Designing a nanobody against a DUF1904 domain-containing protein

A helical surface that mixes aromatic rings with charged side chains poses a double problem: a binder must cover the nonpolar parts without burying polar groups that have no partner. The target here, a DUF1904 domain-containing protein from candidate phyla bacteria, offered such a surface. All structures and outcomes below were computed, and none came from a binding measurement.

Target sequence: MPTVNLYFVQQKNSKELQFFVPKLKEFLAEKLTCGDVKLTTKEISVRFIQVSGGEMIGRVELEITAHSFSERVQKQDEICREVMAYIKENLPSVGDVKVWLKLCELGHSW

Starting nanobody: DVQLQASGGGSVQAGGSLRLSCVASQNLDKFVTLGWYRQVPGSQRERVALILPEFAHYAGSVEGRFTISRDNAKNSIYLQMNNLKPEDSAVYYCRAYRLTPYWGQGTQVTVSS

Computed backbone of the complex, before any changes:
Amino acid sequence: MPTVNLYFVQQKNSKELQFFVPKLKEFLAEKLTCGDVKLTTKEISVRFIQVSGGEMIGRVELEITAHSFSERVQKQDEICREVMAYIKENLPSVGDVKVWLKLCELGHSW
Amino acid sequence: DVQLQASGGGSVQAGGSLRLSCVASQNLDKFVTLGWYRQVPGSQRERVALILPEFAHYAGSVEGRFTISRDNAKNSIYLQMNNLKPEDSAVYYCRAYRLTPYWGQGTQVTVSS
């Protein structure tokens, strides 16, 4: 079950980001699907996290956590680049976007 | 697959107006963004206008002169172009983006000084 933490300092169009969330989930479900069992948007959690301080390397930073399947590991940098491009192509107002994909063993309650 | 049919291009004098139309073969709500791009021979295709459900974005060179809109009932996207300038001359392409971009065939706009 993937989770996404979306970090930002201040964003003029936070409502635009909110409208984008269902589309981002759809994209991630497609890119993170492994084998014949399709990942659904209901299995992806997206959270907005306003950063009160510090120095970020992007205007928006995405931290994606998901199970470490071999197919994902083999394409991990490609997935990050595709997510970044998807956001840049559809939300030009957000500026520079950085994406991390953290693949690990995950337990979950469901 | 998604098909987009662009129309409405033509020749006009500087200061004039044109309205471009693009008809999609699918419901517009299936797409993330809908947009218009333009290309002059020898250059890369550049974004002119982009629309999300409640938000529009414009290139700086067309802001205030161009308006993008959509009509979901007609599966159509429009670009109203006012106060046209010779530098607006280009082939205009509509784009609909879901998981990948889909492009129309283009319509030529020519603005004479």

Numbering ran sequentially along each chain. In the binder's CDR1, V32 lay against target F20, K23, Y86 and N90, while T33 hydrogen-bonded to N90. CDR2 covered the region around target E16, F19 and P92, and CDR3 reached target E26, F27, E30, Y86, E89 and N90. Every change was made to the binder, on the running best, which was initially the starting nanobody.

1. K30Y with R98L was predicted to bind far more weakly than the start. Binder K30 had only grazed target K23, whereas R98 had formed a salt bridge with target E26, which leucine cannot make. The mutant could not be placed reliably on the target, and neither change could be singled out.

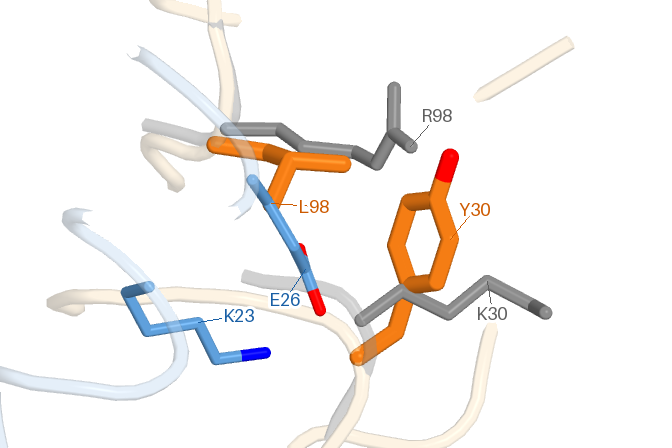
R98L and K30Y near target K23 and E26, with old side chains in gray, new ones in orange and target residues in blue. Each close-up shows one of several predicted models, with close polar atoms joined by dashes; the text goes by what most predictions agree on, which may be fewer bonds.

2. L52M was expected to enhance affinity, and it became the running best. In CDR2, leucine had made marginal contact with target E16, N90 and L91. Methionine settled against E16, F19 and F20, and binder F55 gained contact with target N13. The longer, flexible side chain probably reached an aromatic patch that branched leucine could not.

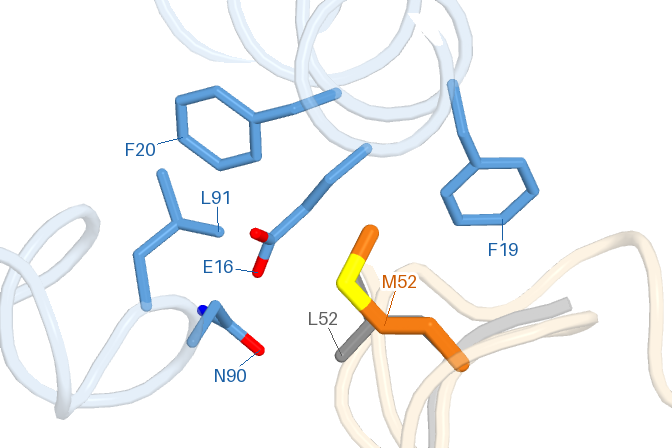
L52M with target E16, F19, F20, N90 and L91.

3. F55R with Y97V was expected to reduce affinity greatly. Binder F55 had rested on target N13, K15 and E16, and Y97 in CDR3 had covered target Y86, E89 and N90. No dependable binding mode emerged, perhaps because two broad aromatic surfaces were removed at once.

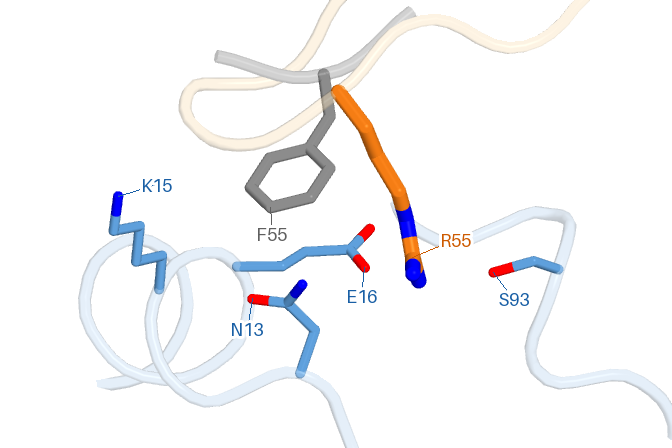
F55R laid onto the earlier design's pose, with target N13, K15, E16 and S93.

4. For V32Y with Y97W, the prediction was much weaker binding. Both original residues had touched target Y86 and N90, so enlarging them together may have crowded that area. The mutant's position on the target was too uncertain to confirm this.

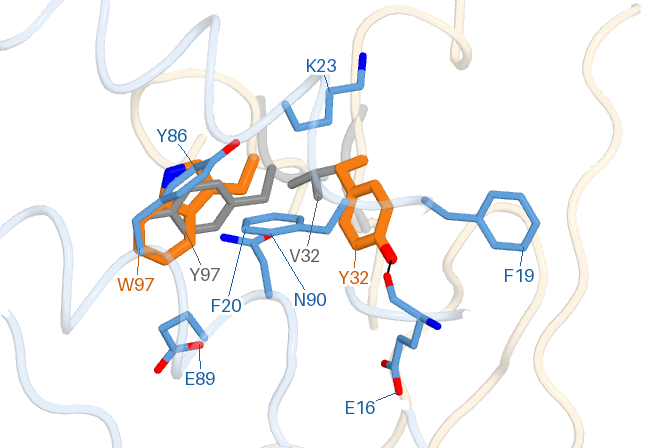
V32Y and Y97W with target residues including F20, K23, Y86 and N90.

5. V32A with R95H was predicted to bind far more weakly. Alanine kept target K23 and Y86 but lost F20 and N90. In CDR3, R95 had held target E89 through both a salt bridge and a hydrogen bond to its backbone, whereas the shorter, mostly neutral histidine found no lasting partner. Binder M52 also lost target F19, and F55 lost N13.

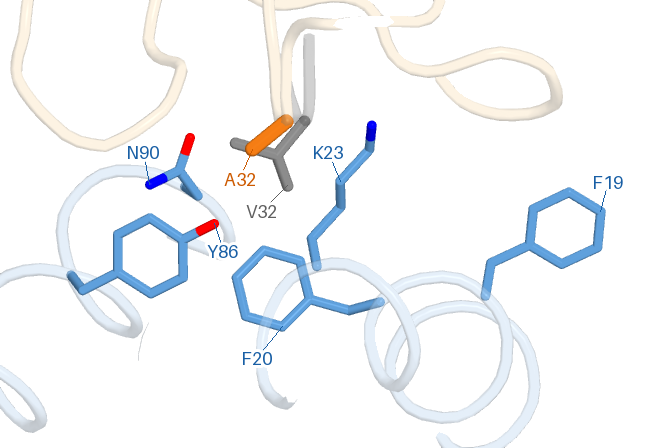
V32A with target F19, F20, K23, Y86 and N90.

6. V32A alone left predicted affinity about the same and was not kept. Alanine still touched target K23, Y86 and N90, although it lost F20, and contacts elsewhere with target F19, N13 and E26 disappeared. This tolerance suggested that the previous mutant had suffered from R95H, alone or in combination.

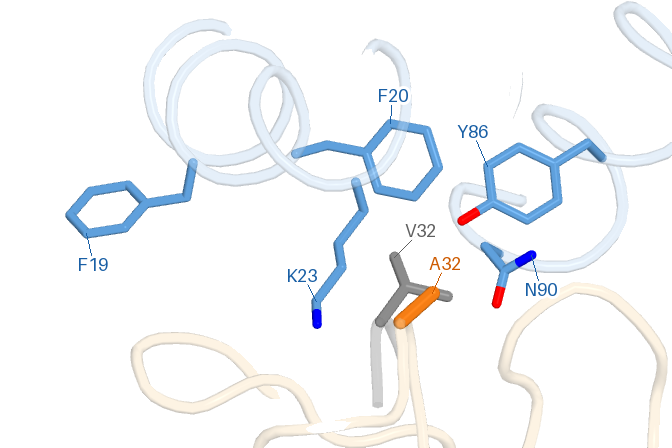
V32A beside target F19, F20, K23, Y86 and N90.

7. T33R was expected to reduce affinity sharply. Threonine had sat against target N90 and hydrogen-bonded to it, and the arginine mutant had no well-defined placement. A long, charged side chain probably could not fit where a small hydroxyl-bearing one had served.

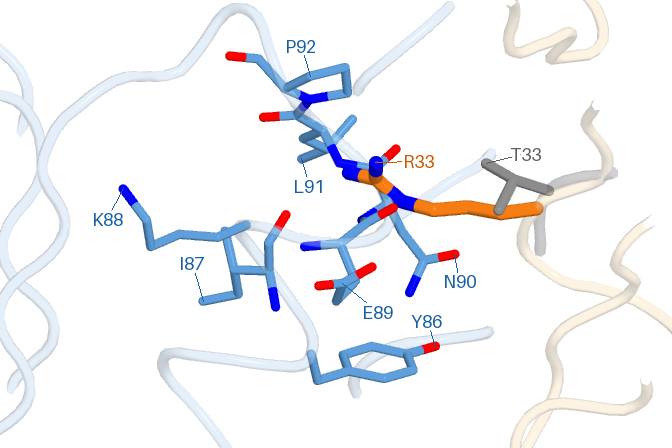
T33R laid onto the earlier design's pose, with target Y86 through P92.

8. F55A made little difference to predicted affinity, and the running best stood. Alanine retained target E16 but lost N13 and K15, while binder E54 picked up contact with K15. The ring at this CDR2 position therefore seemed dispensable.

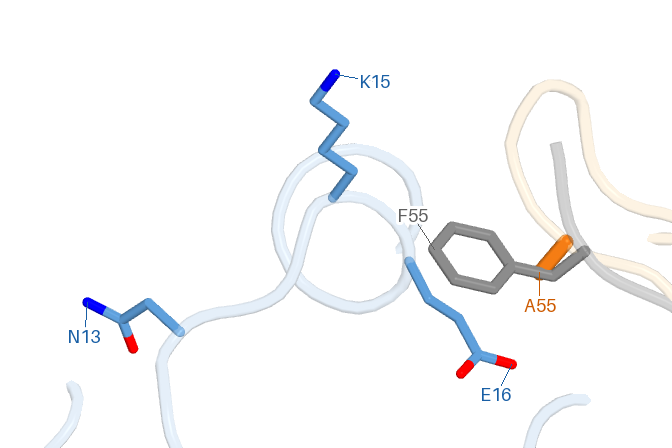
F55A with target N13, K15 and E16.

9. F31S with Y97S was predicted to bind much more weakly. Binder F31 in CDR1 had only brushed target F19 and K23, while Y97 had lain across target Y86, E89 and N90. Serine could replace little of either ring's surface, but without a trustworthy model of the complex the cause remained open.

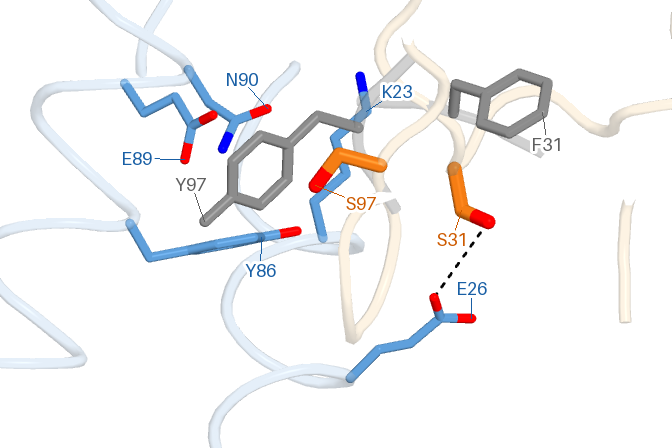
Y97S and F31S with target K23, E26, Y86, E89 and N90.

10. On its own, F31L was expected to reduce affinity greatly. Leucine actually gained contact with target P22 and a backbone hydrogen bond to K23, and binder T33 and Y97 also bonded to K23. However, binder D29 lost its backbone bond to K23, and V32 lost target F20 and K23. Phenylalanine may have supported the shape of CDR1, which would explain why a residue with so little target contact mattered.

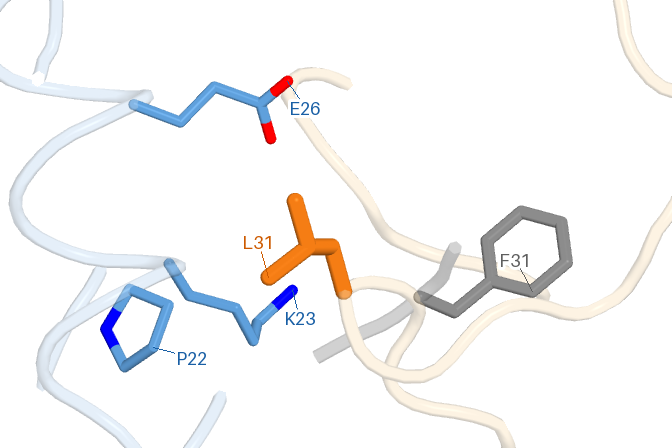
F31L with target P22, K23 and E26.

11. M52V with H57R gave far weaker predicted binding. Binder M52 had reached target E16, F19 and F20, and H57 had leaned on target P92. Valine may have been too short and arginine too long for these CDR2 sites, though the mutant's uncertain placement left both ideas untested.

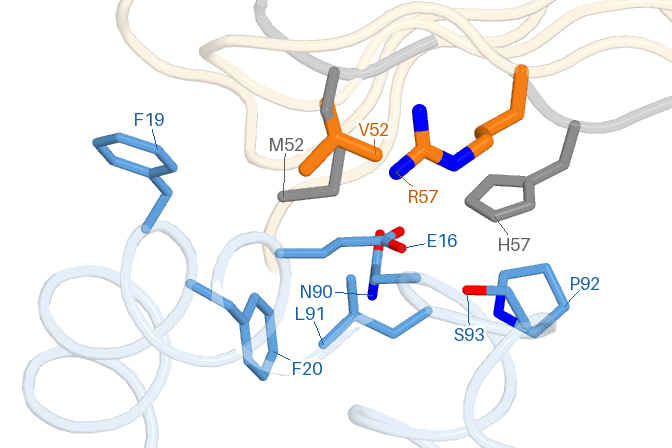
M52V and H57R with target residues including E16, F19, F20 and P92.

12. M52E with F55V was predicted to bind far more weakly, with no convincing fit to the target. Since position 55 had tolerated alanine, suspicion fell on glutamate, which would bring a negative charge beside target E16 and the rings of F19 and F20. A contribution from valine could not be excluded.

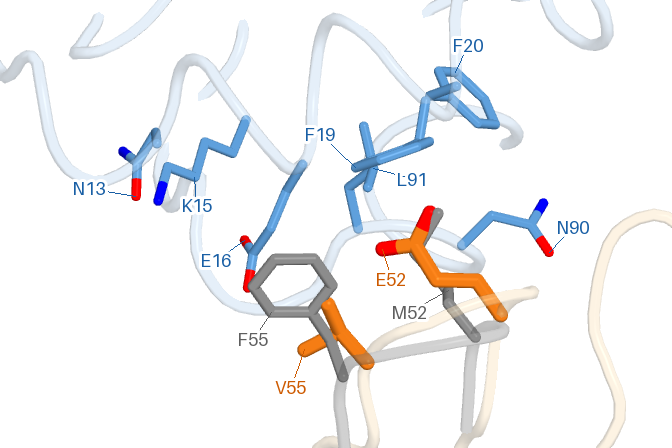
M52E and F55V with target residues including K15, E16, F19 and F20.

13. K30R with Y97I was expected to reduce affinity by a wide margin, and the mutant could not be positioned with confidence. K30R preserved the charge of a residue at the fringe of target K23, while Y97I removed the ring covering target Y86, E89 and N90. Every nonaromatic replacement of Y97 had fared badly, although each came with a second change.

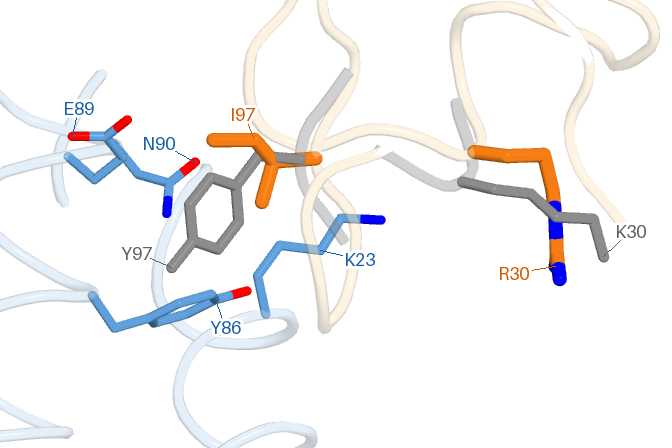
Y97I and K30R with target K23, Y86, E89 and N90.

14. For F31L with F55R, much weaker binding was predicted. Binder R55 formed a salt bridge with target E16, L31 touched target P22, and framework Y37 and R47 engaged target E89. Yet binder D29 and V32 lost the same contacts as with F31L alone. The new polar interactions apparently did not make up for a disturbed CDR1.

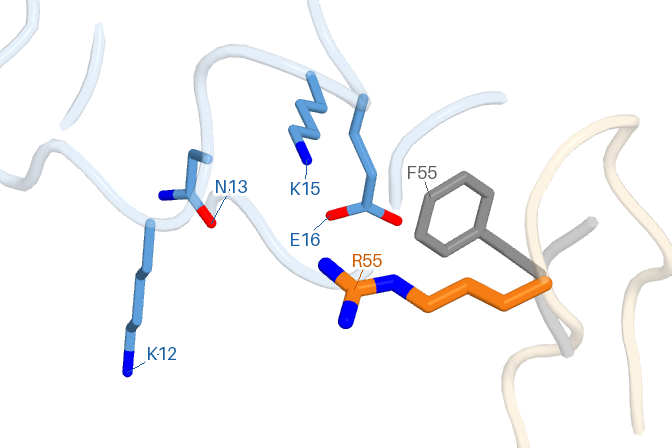
F55R with target K12, N13, K15 and E16.

15. P53A with R98Y was predicted to bind more tightly, and both changes joined L52M in the running best. Alanine in CDR2 touched target F19 as proline had. In CDR3, tyrosine replaced the salt bridge to target E26 with a hydrogen bond and close side-chain contact. The ring may have added coverage while still giving E26 a polar partner, or alanine may have relaxed CDR2; the two effects were not separated.

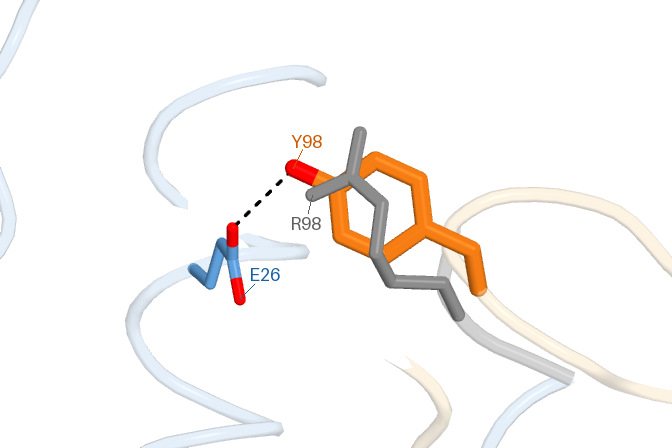
R98Y with target E26.

16. V32Y was expected to reduce affinity greatly relative to the new running best. Tyrosine kept target K23 and Y86 and hydrogen-bonded to E26, but lost F20 and N90. Although binder Y37 gained a bond to target E89, R95 lost its bond to the E89 backbone, Y97 lost E89, and D29 lost its bond to K23. The bulky ring probably pushed the interface out of register.

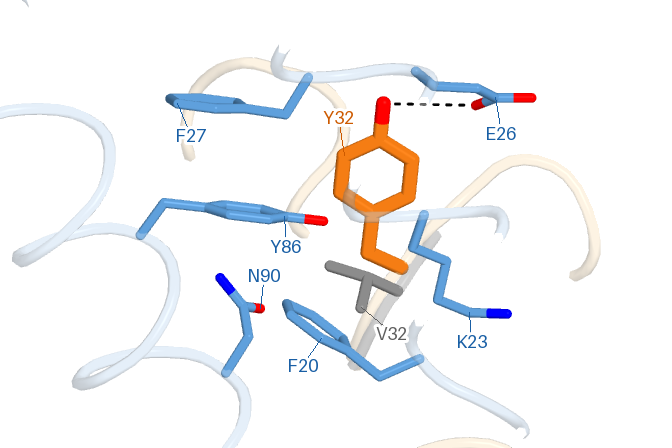
V32Y with target F20, K23, E26, F27, Y86 and N90.

17. A53V with Y97W left predicted affinity essentially unchanged and was not carried forward. Valine still met target F19, tryptophan covered target Y86, E89 and N90 as tyrosine had, and binder K30 gained a backbone hydrogen bond to K23. Position 97 thus appeared to accept another aromatic ring, making V32Y the likelier cause of the fourth mutant's decline.

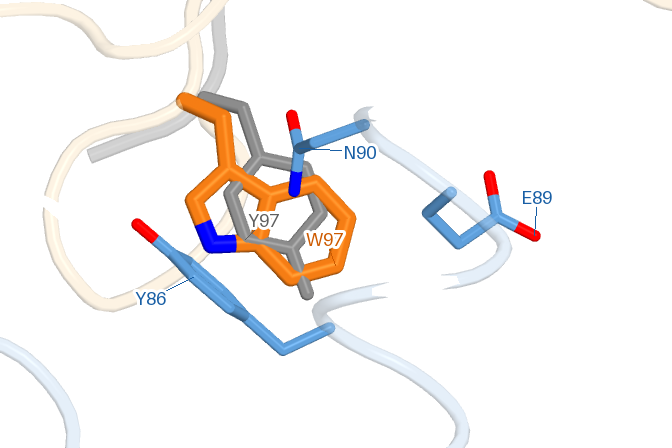
Y97W with target Y86, E89 and N90.

18. L50R was predicted to bind more weakly. In CDR2, arginine kept contact with target P92, gave up N90 and formed a salt bridge with E16. The new ion pair may not have repaid the cost of stripping water from a charge where leucine had sat.

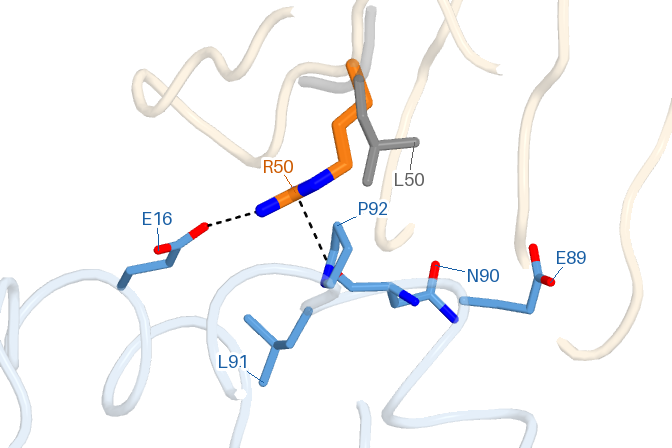
L50R with target E16, E89, N90, L91 and P92.

19. V32A with T33S was expected to enhance affinity, and the mutant became the running best. Alanine kept target K23, Y86 and N90 while losing F20. Serine preserved threonine's contact and hydrogen bond with N90 and added a backbone hydrogen bond to it. Binder F55 gained target F19 and H57 gained S93, while L50 lost N90. Because V32A alone had been neutral on an earlier design, the gain plausibly came from serine, or from two smaller side chains letting CDR1 approach more closely.

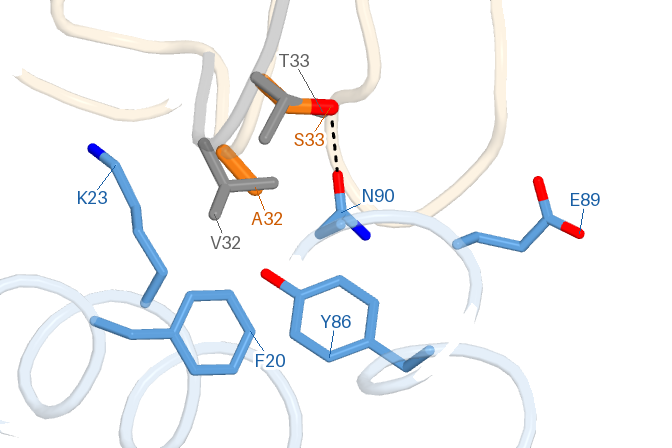
V32A and T33S with target F20, K23, Y86, E89 and N90.

The best design overall carried V32A, T33S, L52M, P53A and R98Y. It was predicted to bind far more tightly than the start, and its interface was modelled with confidence.

Final sequence: DVQLQASGGGSVQAGGSLRLSCVASQNLDKFASLGWYRQVPGSQRERVALIMAEFAHYAGSVEGRFTISRDNAKNSIYLQMNNLKPEDSAVYYCRAYYLTPYWGQGTQVTVSS

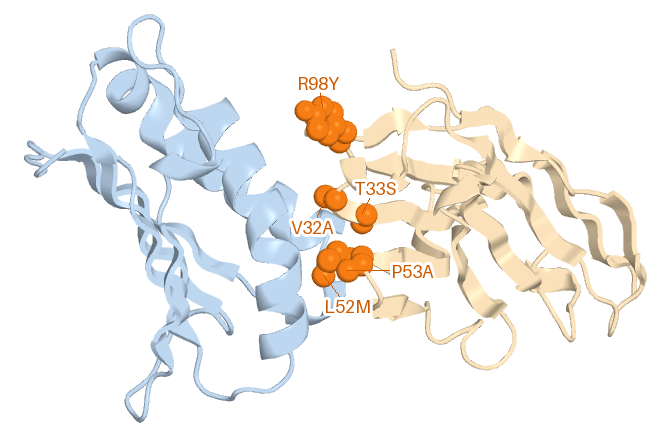
The whole final complex, with the target in pale blue, the binder in pale orange and the side chains that differ from the start as orange spheres.

The predictions favored a binder that fitted closely around target Y86, E89 and N90. This meant a small side chain at binder position 32, a small hydroxyl-bearing one at 33, arginine at 95 to hold target E89, and tyrosine or tryptophan at 97. They also favored flexible, nonpolar methionine at 52 against target F19 and F20, leucine at 50 beside target P92, and phenylalanine at 31, probably for loop shape. Tyrosine at 98, facing target E26, was favored in combination with alanine at 53, whereas position 55 could do without its ring. The changes to avoid were bulk at 32 or 33, leucine at 31, arginine at 50 and, on the evidence of paired changes, a short or acidic residue at 52, histidine at 95 or a nonaromatic residue at 97. Extra salt bridges and hydrogen bonds did not improve predicted affinity when they came with the loss of established contacts at target K23 or with arginine in place of binder L50.